# Walking a nanobody's interface with a DUF3597 protein

The starting design was a nanobody (VHH) that sat against helices and loops of a DUF3597 domain-containing protein from Pseudomonadota.

Target: MDKAAAAKHEKLEWRTSIVDLMKALDIDSSLAARKELAKELGYTGDTNDSASMNVWLHKQVMAKLAANGGKLPPEIKH

Starting design: QVQLQESGGGLVQAGGSLRLSCAGSGRFKDMSRVAWFRQAPGKEREFVSSIYKFLGLKVYRDSVKGRFTIARDNAANAVYLQMNSLKPEDTAVYYCAAGKSKVDYDYWGQGTQVTVSS

Computed backbone of the complex, before any changes:
Amino acid sequence: MDKAAAAKHEKLEWRTSIVDLMKALDIDSSLAARKELAKELGYTGDTNDSASMNVWLHKQVMAKLAANGGKLPPEIKH
Amino acid sequence: QVQLQESGGGLVQAGGSLRLSCAGSGRFKDMSRVAWFRQAPGKEREFVSSIYKFLGLKVYRDSVKGRFTIARDNAANAVYLQMNSLKPEDTAVYYCAAGKSKVDYDYWGQGTQVTVSS
């Protein structure tokens, strides 16, 4: 049960949580923003299945960071 | 205004370790992101690793994951790159870069040479 240590694991939470990852990048992490980002990145699943969408998004955002010099591409933040 | 100075480079045998330091001056603590890049002769400069101010997000290129560790020391105004299990293909000039905006690296150091011999 890792929930009790959530406050102490803020830095580790971005490894598994798209919301914390987006917060670390200083971008809007709301559900509406996540749905927009998923569409922009090519998610073809049901955006109302937020758990599946969020797992996919986390992988895509981390891949974009590694491919773009450790930062998001400028076009994503319109 | 921010000035960046790398140190810790040198000659090391394959399998060895080095720790690079990036010392920042001025408004270094205000930078949202600090990164290491490297450039081997005849090649384009490539991303190695970055660390974000907020929540300490760390990003690595795939070829260095598990071997390199980036860390930030706010009291020292420094960022470090611990490089373990070095390979000859890690030979390059390593540059520290810092950005305030989400999309740019505005400040660059002069670089430190890392040479990994067989």

Numbering runs sequentially along each chain, without an antibody scheme. In the binder's CDR2, L57 lay among the hydrophobic target residues W14, L21, A24, L25 and M62, while Y52 hydrogen-bonded to the backbone of target G70. Framework residues F37 and F47, CDR1's R33 and CDR3's Y105 also gathered around the target's G69–K71 loop.

All structures here were predicted, and every verdict on binding was computed from them, not measured. Each candidate was built from, and compared with, the best design so far, called the template.

## CDR2 and CDR3 around target L25 and L72

Candidate 1 carried F54L and K102Q, and predicted affinity increased. Binder residue 54 kept target A24 and exchanged target K23 for D26. Residue 102 gave up its packing and hydrogen bond with target D26 to rest against L72, and binder S50 gained a hydrogen bond to the target's G70 backbone. Neither change could be credited alone, and both entered the template.

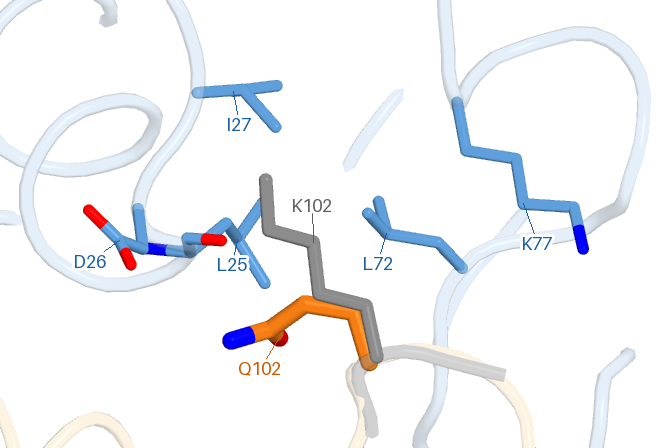
K102Q near target D26 and L72, with the old side chain gray, the new one orange and target residues blue. Throughout, dashed lines are the polar contacts of just the one model drawn; a bond that most other predictions lack is treated as absent in the text.

Y52H and V103I, in candidate 2, were predicted to impair binding severely. Y52 had touched target L25 and bonded to G70, while V103's backbone had bonded to target K71. The new complex could not be modelled reliably, so poorer packing by the smaller histidine was only one possibility.

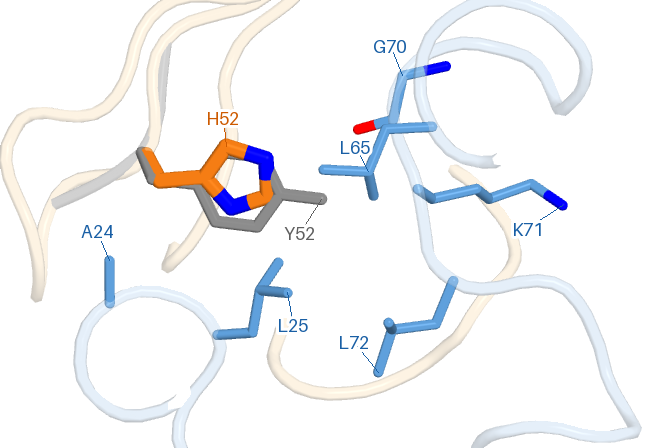
Y52H overlaid on the template's pose, beside target L25 and G70.

## CDR2 and the hydrophobic patch by target W14

With G56Y and L57I in candidate 3, predicted affinity decreased sharply. L57 had nestled against target W14, L21, A24 and L25, while G56 only grazed W14. No dependable arrangement emerged. Isoleucine branches closer to the backbone than leucine and may have fitted poorly, or the loop may have needed glycine's flexibility.

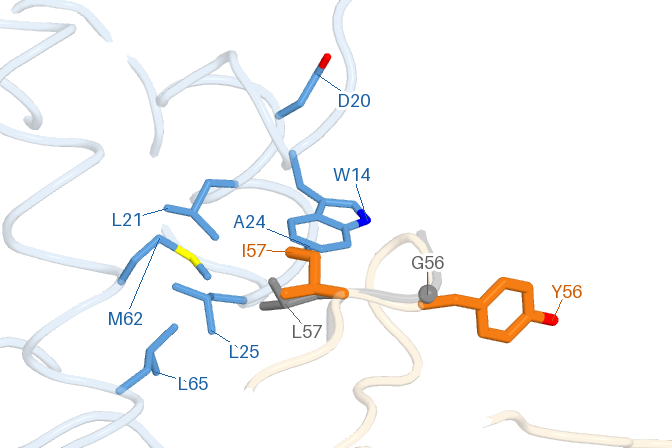
L57I and G56Y overlaid on the template's pose, near target W14, L21 and L25.

Candidate 4 combined L54A with G56L and was predicted to impair binding. A54 still reached target A24 but lost D26, and L56 made scarcely any contact with target W14, like the glycine before it. The pair apparently surrendered packing without gaining any.

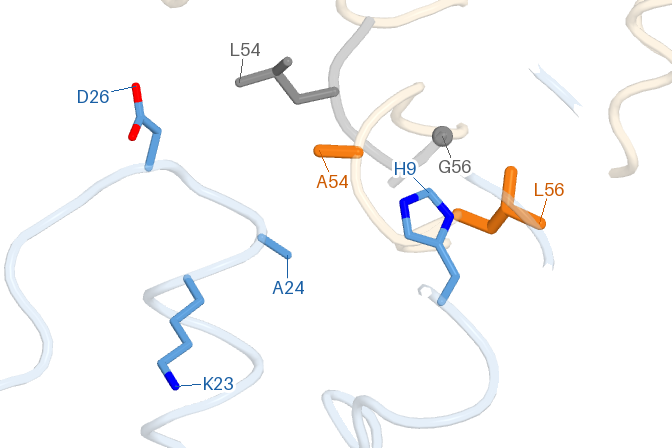
L54A and G56L, with target H9, K23, A24 and D26.

G56D and L57E greatly decreased predicted affinity in candidate 5, leaving the binder's placement uncertain. Glutamate put a charge where leucine had met the target's hydrophobic patch. Burying an unpaired charge is costly, a plausible explanation, although the aspartate may also have contributed.

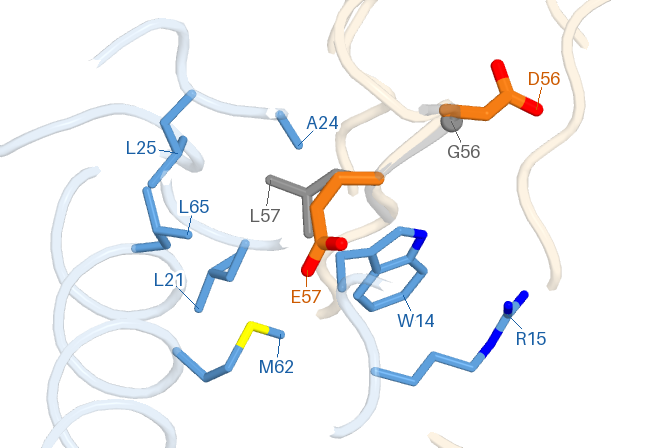
L57E and G56D overlaid on the template's pose, near target W14, L21 and L25.

## The target's G69–K71 loop and the rim near A24

Candidate 6 introduced Y52S and Y105Q, which were predicted to impair binding strongly. The tyrosines had hydrogen-bonded to the target backbone at G70 and G69, respectively, and leaned on L25 and K71. No trustworthy pose resulted, perhaps because neither replacement offered a broad ring tipped with a hydroxyl.

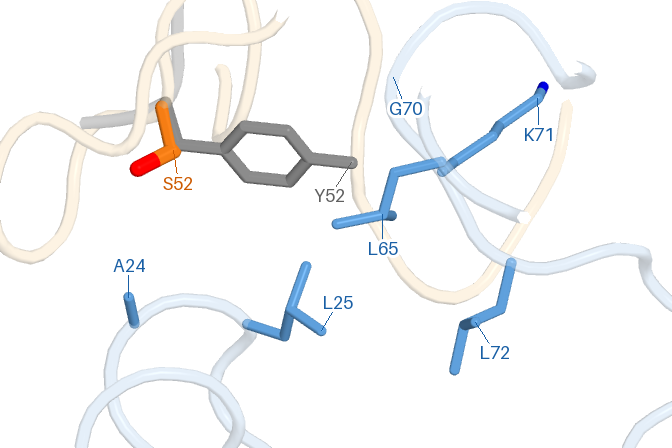
Y52S beside target L25, G70 and K71.

Predicted affinity decreased steeply with R33K and L55I in candidate 7. K33 only brushed target K71, against which arginine had packed. I55 picked up side-chain contact with target E10 and W14 but lost D20 and the backbone hydrogen bond to W14. Binder F37 also left target G69, and S50 lost its bond to target G70, suggesting a wider shift in seating.

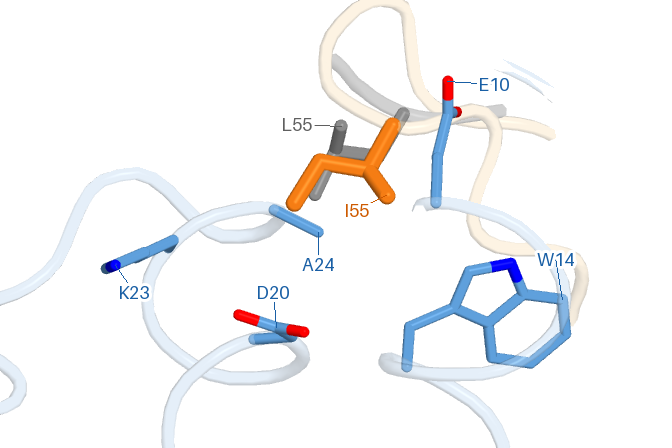
L55I among target E10, W14, D20, K23 and A24.

In candidate 8, L54F and Y105V were predicted to impair binding heavily, and no reliable complex was found. L54 had touched target A24 and D26, but phenylalanine had already been accommodated there in the starting design. Suspicion therefore fell more on valine, whose side chain could not reproduce Y105's bond to target G69.

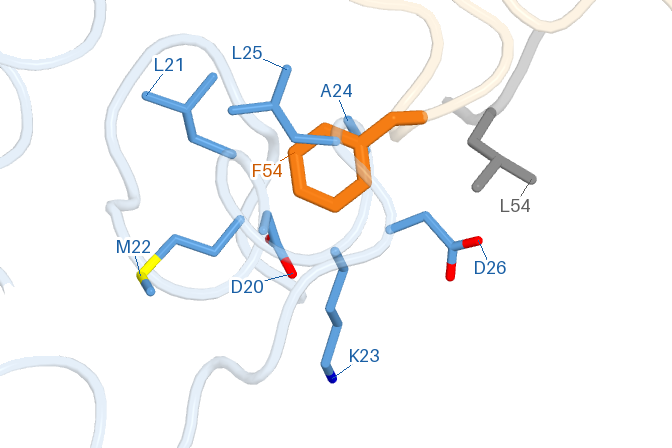
L54F overlaid on the template's pose, near target K23, A24 and D26.

Q102M with Y105L, candidate 9, brought a large decrease in predicted affinity. Q102 had rested on target L72 and Y105 on K71, but their replacements could not be placed with confidence. Another tyrosine substitution faring badly suggested that Y105 mattered, though it was never changed alone.

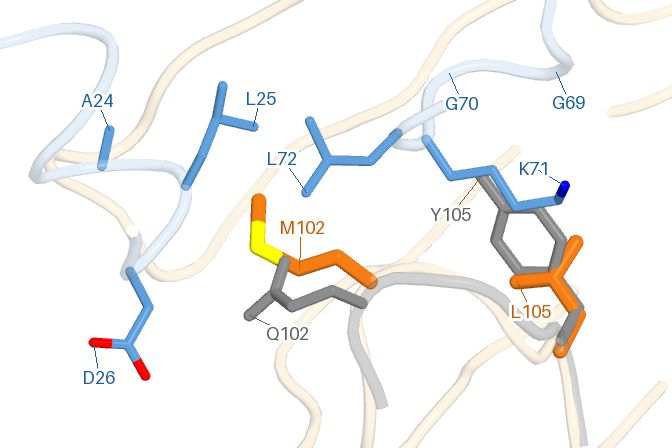
Q102M and Y105L overlaid on the template's pose, near target G69, K71 and L72.

## The CDR2 tip near target H9 and L12

Candidate 10 carried L55A and K58L and was predicted to improve binding. A55 kept the backbone hydrogen bond to target W14 and touched L12 in place of D20, K23 and A24. L58 lay against target W14, as lysine had, and binder S50 lost its bond to target G70. Leucine may have suited the indole ring better, or alanine may have let the loop settle. Both changes joined the template.

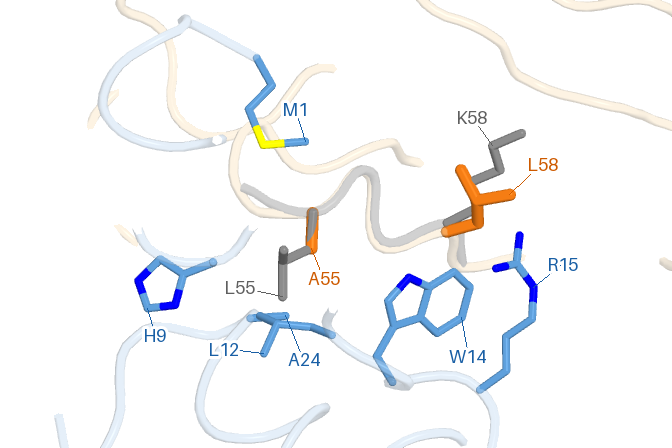
L55A and K58L near target L12 and W14, with the old binder overlaid on the new pose.

R33K and L54V increased predicted affinity in candidate 11, which became the template. K33 maintained contact with target K71. V54 retained target H9 and A24, both touched by L54 in the preceding template, but lost D26. Binder Y52 stopped packing against target G70 while keeping its hydrogen bond. These contacts did not explain the gain. Since R33K was tolerated here, L55I became the likelier cause of candidate 7's decline, although the surrounding sequence differed.

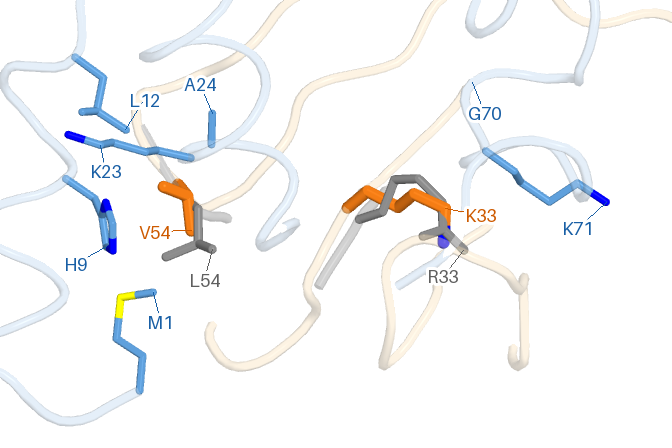
L54V and R33K, with target H9, A24 and K71.

## The hydrophobic patch and CDR3 beside target L72

For candidate 12, with L57K and Q102K, predicted affinity decreased drastically. In this template, Q102 hydrogen-bonded to the backbone of target L25 and paired backbone to backbone with L72, while L57 met target W14, L21 and L25. No convincing pose emerged. A charge in the hydrophobic patch seemed the greater liability, since the starting design had accommodated K102.

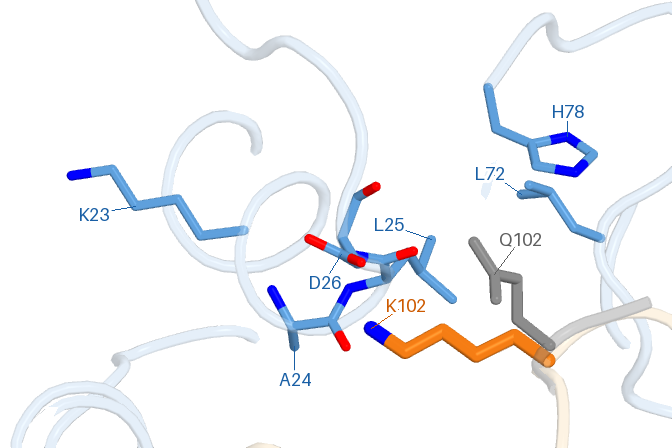
Q102K overlaid on the template's pose, near target L25, D26 and L72.

L58N and Q102V were predicted to impair binding markedly in candidate 13, whose contacts remained unresolved. Asparagine offered less hydrophobic surface for target W14, and valine lacked the amide that had bonded to target L25. Either loss could have mattered.

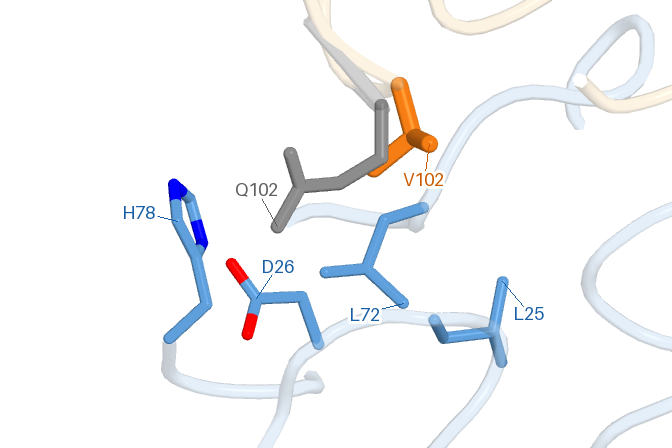
Q102V overlaid on the template's pose, near target L25 and L72.

Candidate 14 paired L57V with D104W, and predicted affinity decreased greatly. The binder could not be positioned reliably. Valine may have been too short to fill leucine's place in the patch, or tryptophan too bulky where D104 had only skimmed target K71.

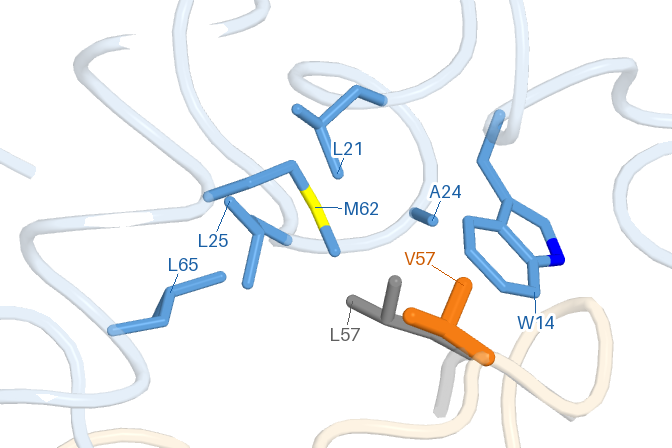
L57V overlaid on the template's pose, facing target W14, L21 and L25.

G56E and L57E, in candidate 15, were predicted to impair binding severely, with no credible pose. As in candidate 5, neighbouring acidic side chains probably suited the hydrophobic surface around target W14 poorly.

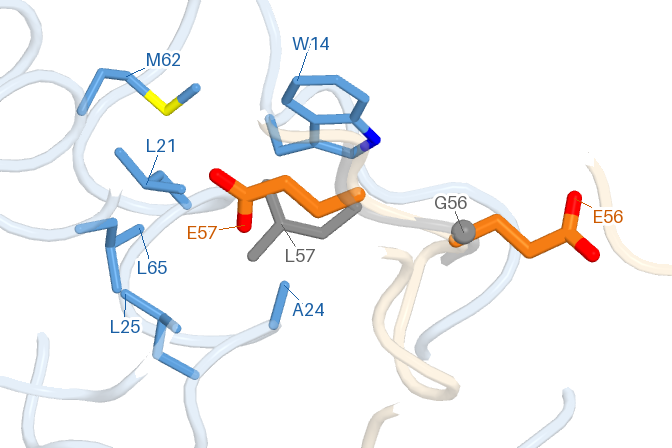
L57E and G56E overlaid on the template's pose, near target W14, L25 and M62.

Y52H and V103G sharply decreased predicted affinity in candidate 16. H52 kept the hydrogen bond to target G70 but no longer reached L25, and G103 lost valine's packing against target L72 and H78. Binder Q102 traded its bond to target L25 for one to L72. Binder Y105 gained packing against target G69, but K33 and F37 lost theirs against that loop. Preserving the G70 bond was apparently insufficient without the surrounding packing.

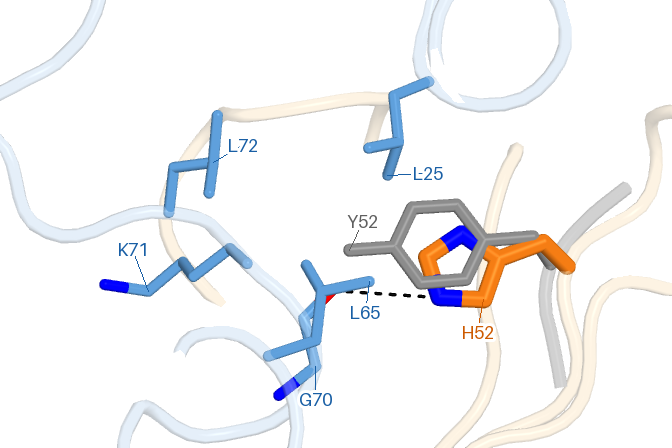
Y52H beside target L25, L65 and G70.

## The whole interface

Candidate 11 was the best design overall, with predicted affinity greatly increased over the start. It carried R33K, F54V, L55A, K58L and K102Q.

Final design: QVQLQESGGGLVQAGGSLRLSCAGSGRFKDMSKVAWFRQAPGKEREFVSSIYKVAGLLVYRDSVKGRFTIARDNAANAVYLQMNSLKPEDTAVYYCAAGKSQVDYDYWGQGTQVTVSS

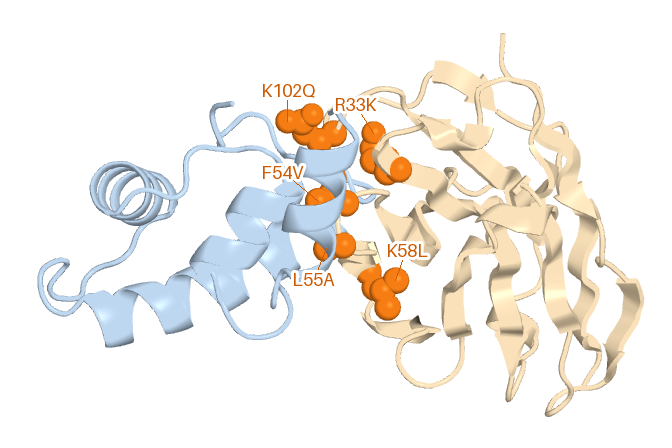
The final complex, with the target pale blue, the binder pale orange and side chains that differ from the start as orange spheres.

Because changes came in pairs, preferences at single positions remained inferences. On the target's hydrophobic face, the predictions favored leucine at binder position 57, with glycine at 56, compact nonpolar residues at 54 and 55, and leucine at 58 against target W14. Binder V59, never varied, covered target L65 and A66.

Along the target's G69–L72 loop, they favored tyrosines at binder positions 52 and 105, each combining ring packing with a hydrogen bond to the target backbone, beside the unchanged F37 and F47. They also favored a hydrogen-bonding glutamine at 102 and a nonpolar valine at 103. The changes to avoid, by these predictions, were charged or beta-branched residues at 57, larger residues at 56, isoleucine at 55, and the loss of either tyrosine.